The starting design is a helical minibinder of 93 residues that lies against strands and loops of the bacterial urease accessory protein UreE.

Target sequence: MIIVNKLVNNGIKQSGDQEIDLVPLNWEDRQRSRQRITTSAGREVGLALPTGSILTPGDILFQNETLQIMVAGQPEQVLVVSAVDQQEFGLICYQVGNLHQPISLQGDQILLPYHRSISLQLSRLGFNFVKDRRVFVPISLTHYQHAH

Starting binder: MTEEEEEEENETEEERRLREQYKKQAKEYMKQLKELEKKTEDPELKKYIKNVIKKQEKAKPRKAEEYVLHAQLVEVLLKMSRKKYEKIQKKAQ

Predicted starting complex, target first:
Amino acid sequence: MIIVNKLVNNGIKQSGDQEIDLVPLNWEDRQRSRQRITTSAGREVGLALPTGSILTPGDILFQNETLQIMVAGQPEQVLVVSAVDQQEFGLICYQVGNLHQPISLQGDQILLPYHRSISLQLSRLGFNFVKDRRVFVPISLTHYQHAH
Amino acid sequence: MTEEEEEEENETEEERRLREQYKKQAKEYMKQLKELEKKTEDPELKKYIKNVIKKQEKAKPRKAEEYVLHAQLVEVLLKMSRKKYEKIQKKAQ
Repeated sequence: MIIVNKLVNNGIKQSGDQEIDLVPLNWEDRQRSRQRITTSAGREVGLALPTGSILTPGDILFQNETLQIMVAGQPEQVLVVSAVDQQEFGLICYQVGNLHQPISLQGDQILLPYHRSISLQLSRLGFNFVKDRRVFVPISLTHYQHAH
Repeated sequence: MTEEEEEEENETEEERRLREQYKKQAKEYMKQLKELEKKTEDPELKKYIKNVIKKQEKAKPRKAEEYVLHAQLVEVLLKMSRKKYEKIQKKAQ
């Protein structure tokens, strides 16, 4: 079992020929700093990251001269709210913020995790939405906290 | 029927949209890798990028999940290649 207690920041020199093995994780699982996972190629990986660590698709968990193990986003059920213009887009973001849900932005669409209760609230607000399956990577507020 | 056609027959509309979206994304990332390779003068980095392109051109995803994973992989390889390129450009200044 490969034990991962920190992410790879600077890699070993790469030839471009190494195997790249994937760890598909949904957004909630990417927040679990301590867990045991099986890679797409069947490798066992033990995460023992510092509490509060959040994985992002593309993060490198392990690297040597022949292998890289990389986090990937697992597609998951989302609500997709569509805006017809910039003013509606801002209104949707404002109202969805009041629902205390994480969001992701993709073009004119605002994505949030699927919950039946949230879909009912969106209906009451009169927004146009669909249920879909997407890789969900919520926006992070840490940039704004740093930039004050 | 081919294996690809057989898998598509069991595919939901959500999976079809996901497949088409990430197939298109992977193609765009591959285009950018090829453009980066052409403008890269450092022989070691150019060889690295050529190897990446060659390996990823052989990828044959079939079902929607595989397309999603492949597109994410190519995106990471593009980002890594750009980071290496920019590091070399700074050193040359």

All structures and outcomes described here come from computation, and none has been measured.

The binder's fourth helix runs across target Ile20, Leu22, Pro24 and Met70 and the stretch from Ala72 to Pro75. Its third helix follows the target loop from Lys13 to Gln18, packing against it and hydrogen bonding to its backbone. Its second helix meets target Pro75, Asp132 and Arg133. Each variant makes one swap in the template, meaning the best design so far, and is compared with it.

Q72I is predicted to weaken binding. Binder Gln72 rests against target Ala72 and Gly73 and hydrogen bonds to the backbone of Gly73. With isoleucine, the binder has no reliable placement. A hydrocarbon side chain cannot make that hydrogen bond, which may leave a backbone group covered but without a partner. The template keeps glutamine.

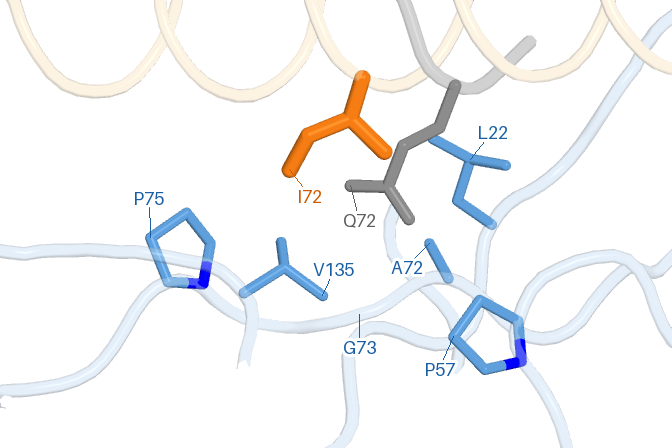
Q72I, with the old side chain in gray, the new one in orange and target residues, including Ala72, Gly73 and Pro75, in blue. Dashes in these pictures mark polar contacts in a single prediction; the discussion ignores those that don't recur across predictions.

L77I also lowers predicted binding and is set aside. Binder Leu77, on the fourth helix, touches target Ile20, whereas the variant cannot be positioned with confidence. Leucine and isoleucine are the same size, so the likely issue is shape: isoleucine branches next to the backbone, where a helix allows little freedom.

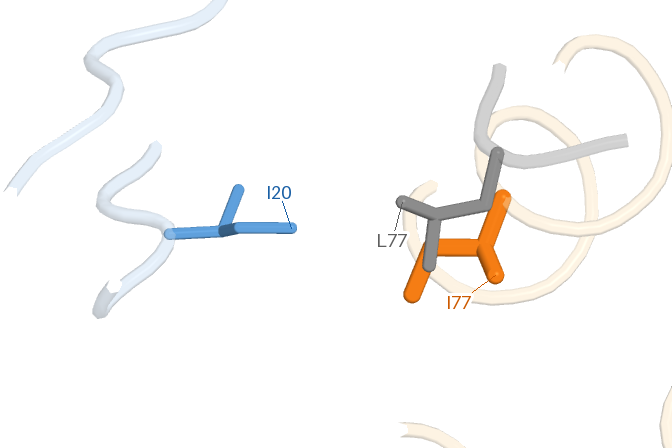
The L77I swap beside target Ile20.

With L69R, binding is expected to weaken, so leucine stays. Binder Leu69 lies against Leu22 and Pro24 on a target strand, and the arginine variant yields no trustworthy complex. A long, charged side chain is probably a poor match for this nonpolar patch, since burying a charge means giving up its surrounding water.

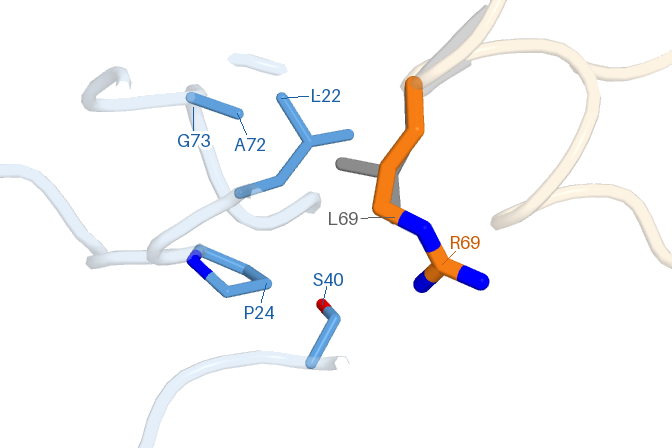
L69R laid onto the earlier design's pose, with target Leu22, Pro24, Ser40, Ala72 and Gly73.

V68F is predicted to weaken binding and is dropped. Binder Val68 meets the ring of target Pro75, while the arrangement with phenylalanine is uncertain. Aromatic rings often stack well on proline, but the space here may be too small for one.

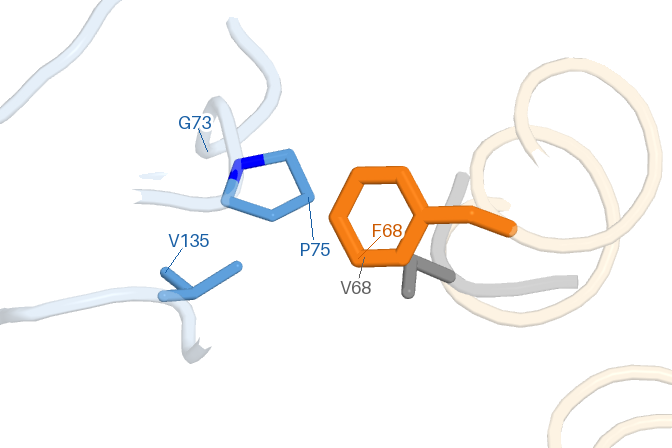
V68F near target Gly73, Pro75 and Val135.

Y48T leaves predicted binding about the same. Binder Tyr48, on the third helix, covers target Gln14, Ser15 and Gly16, and the shorter threonine makes no lasting contact. Binder Glu44 also loses its salt bridge to target Lys13, and binder Asn51 lets go of target Ser15 and Gly16. That so much can go at no clear cost suggests these loop contacts contribute little overall. The template is unchanged.

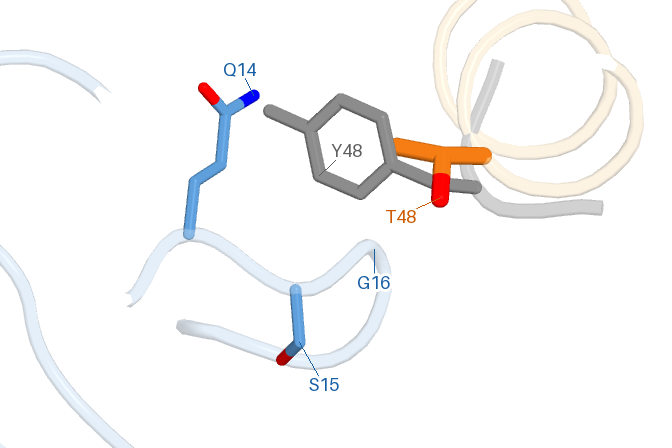
Y48T alongside target Gln14, Ser15 and Gly16.

For N51H, the prediction is weaker binding, and asparagine is retained. Binder Asn51 hydrogen bonds to the backbone of target Ser15 and touches Gly16. Histidine leaves the binder without a dependable position. Because Y48T loses those same contacts harmlessly, the trouble may lie in fitting a bulkier ring against the loop.

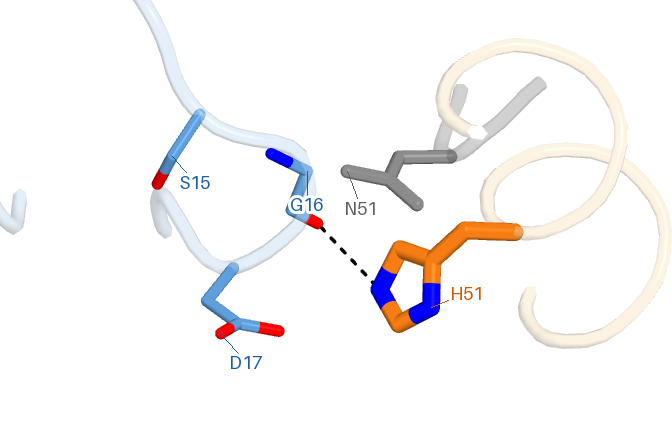
N51H with target Ser15, Gly16 and Asp17.

R17E is predicted to weaken binding greatly. Binder Arg17, on the second helix, forms a salt bridge with target Asp132, and no convincing complex emerges once its charge is reversed. Binder Glu14 already sits close to that aspartate, so the swap probably replaces an attraction with a cluster of repelling negative charges. Arginine stays.

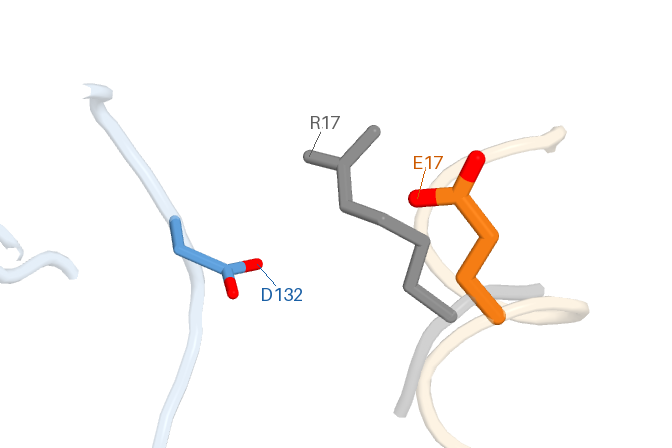
R17E opposite target Asp132.

L73V is predicted to strengthen binding greatly. In the middle of the fourth helix, binder Leu73 contacts target Ile20 and Met70. Valine keeps Ile20 and trades Met70 for Leu22. The shorter side chain may let the helix settle more snugly on the strands, since hydrophobic packing depends on fit as well as size. This variant becomes the template.

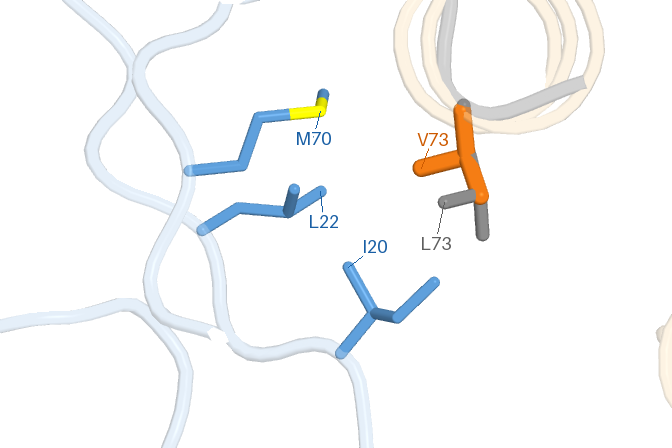
L73V among target Ile20, Leu22 and Met70.

V73F sharply weakens predicted binding. Where binder Val73 nestles against target Ile20 and Leu22, phenylalanine gives no well-defined binding arrangement. Valine outperforms both leucine and phenylalanine, which points to a tight space in which a larger group holds the helix away from the target. Val73 is carried forward.

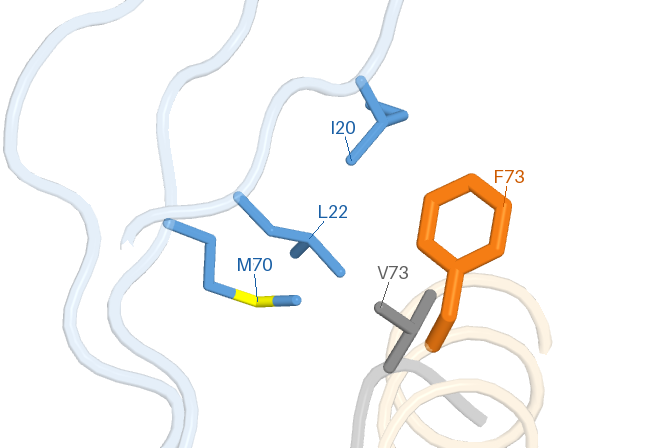
V73F with target Ile20, Leu22 and Met70.

With E65I, binding is predicted to strengthen. In the template, binder Glu65 hydrogen bonds to target Gln74 and leans on Pro75. Isoleucine gives up the hydrogen bond and keeps the proline contact. A nonpolar side chain plausibly suits that ring better, and a hydrogen bond can be worth little when water offers a substitute. Ile65 joins Val73 in the template.

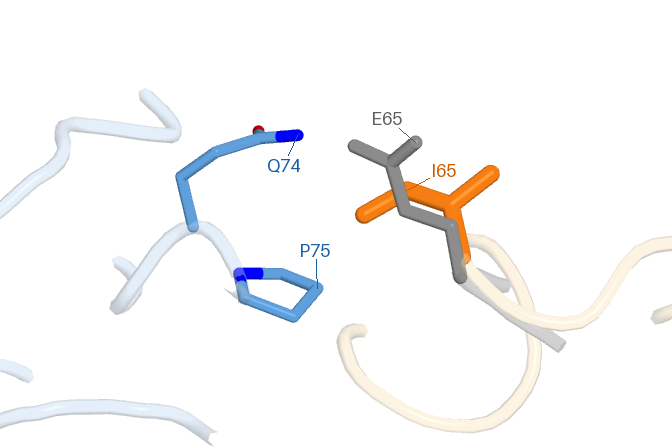
E65I next to target Gln74 and Pro75.

M80Q strengthens predicted binding and is adopted too. Binder Met80, farther along the fourth helix, only grazes target Gln68, whereas glutamine forms a hydrogen bond with it. Elsewhere, binder Gln72 stops packing against target Gly73, and binder Leu77 leaves target Ile20. Pairing one amide with another appears to outweigh those losses.

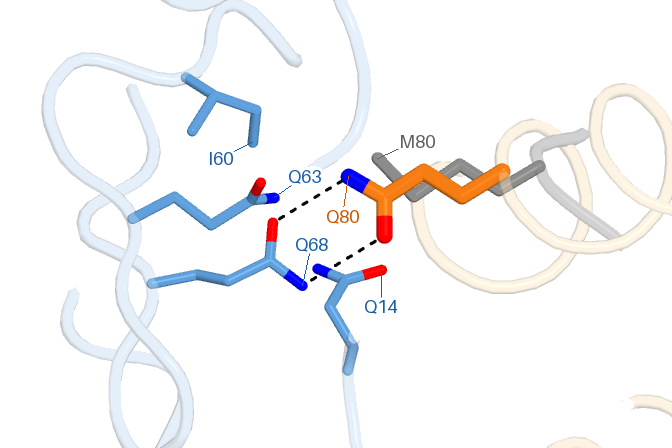
M80Q with target Gln14, Ile60, Gln63 and Gln68.

V76N makes little difference to predicted binding. Binder Val76 sits against target Gly58 and Met70, and asparagine keeps both contacts. The site seems to accept a compact side chain whether polar or nonpolar. With no clear gain, the template retains valine.

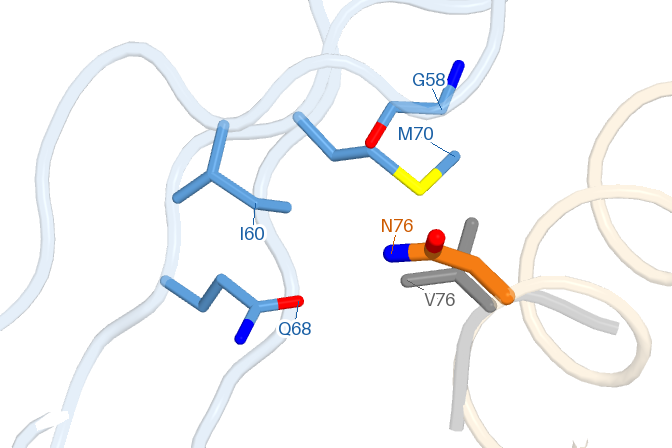
V76N near target Gly58, Ile60, Gln68 and Met70.

After N51T, predicted binding is essentially unchanged. Binder Asn51 bonds to the backbone of target Ser15 and touches Gly16, while threonine rests on Gly16 and Asp17. Binder Lys55 gains a hydrogen bond to the backbone of target Gln18, and binder Val52 loses its backbone bond to target Gly16. These changes may roughly cancel, and the contrast with histidine suggests that small size matters more here than the Ser15 bond. The swap is not kept.

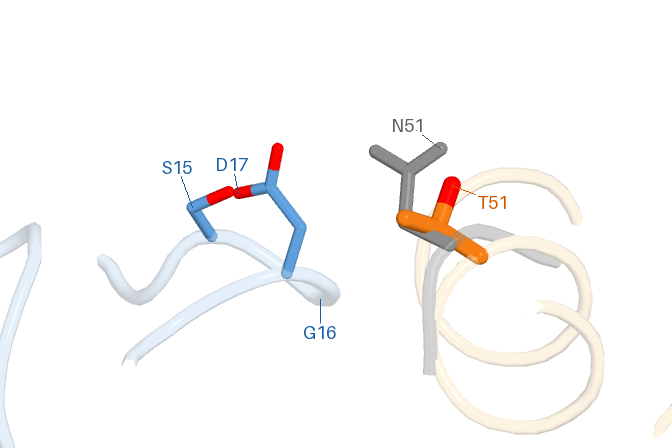
N51T alongside target Ser15, Gly16 and Asp17.

L69I is predicted to weaken binding by a wide margin. Binder Leu69 spans target Leu22 and Pro24, but isoleucine reaches only Leu22, and binder Val73 loses its own contact with that residue. Binder Lys55 gains a bond to the backbone of target Gln18, and binder Gln72 regains its packing on target Gly73, apparently without compensating. Taken with L69R, this suggests that the patch needs leucine's shape as well as its nonpolar character. Leu69 remains.

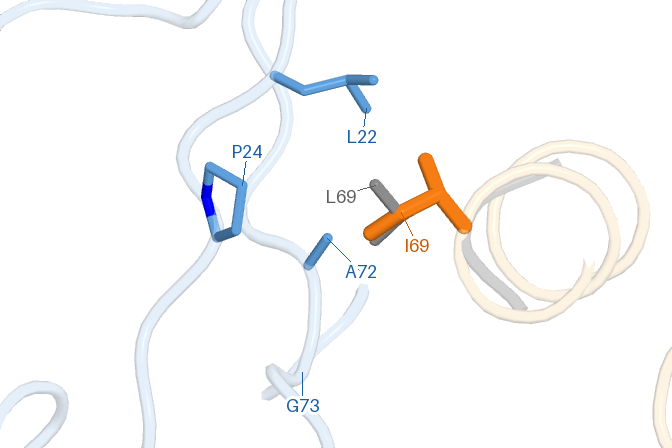
L69I with target Leu22, Pro24, Ala72 and Gly73.

V68L weakens binding in the prediction and is not taken up. Leucine keeps binder Val68's contact with target Pro75 and adds Val135, while binder Leu77 returns to target Ile20. However, binder Leu18 parts from target Arg133, and binder Lys55 loses its hydrogen bond to the backbone of target Asp17. As with phenylalanine, extra bulk here may disturb how the binder sits.

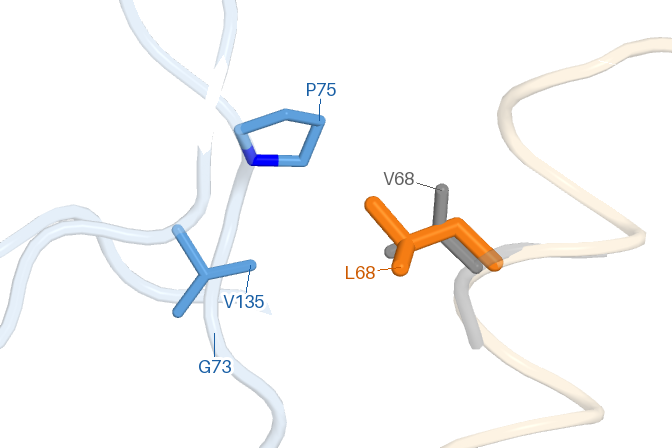
V68L near target Gly73, Pro75 and Val135.

The best design overall carries E65I+L73V+M80Q. Its interface is confidently modelled, and it is predicted to bind far more strongly than the starting design.

Final binder: MTEEEEEEENETEEERRLREQYKKQAKEYMKQLKELEKKTEDPELKKYIKNVIKKQEKAKPRKAIEYVLHAQVVEVLLKQSRKKYEKIQKKAQ

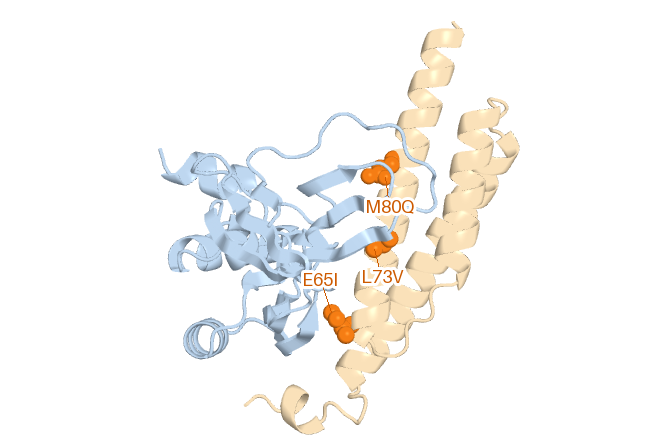
The whole final complex, with the target in pale blue, the binder in pale orange and side chains that differ from the start as orange spheres.

The predictions favor a binder whose fourth helix fits closely against the target strands. On that helix they prefer a small valine at 73 against target Ile20 and Leu22, leucine at 69 across target Leu22 and Pro24, and valine at 68 with isoleucine at 65 against target Pro75. Glutamine suits binder positions 72 and 80, where the target offers hydrogen bonds through the Gly73 backbone and Gln68. On the second helix, a positive Arg17 is favored opposite target Asp132.

Binder positions 48, 51 and 76 appear more forgiving, each accepting a small polar replacement without clear gain or loss. The changes to avoid are added bulk at 51, 68 or 73, arginine at 69, a negative charge at 17, and isoleucine at 69, 72 or 77. Even the seemingly conservative swap from leucine to isoleucine can carry a large predicted cost on this surface.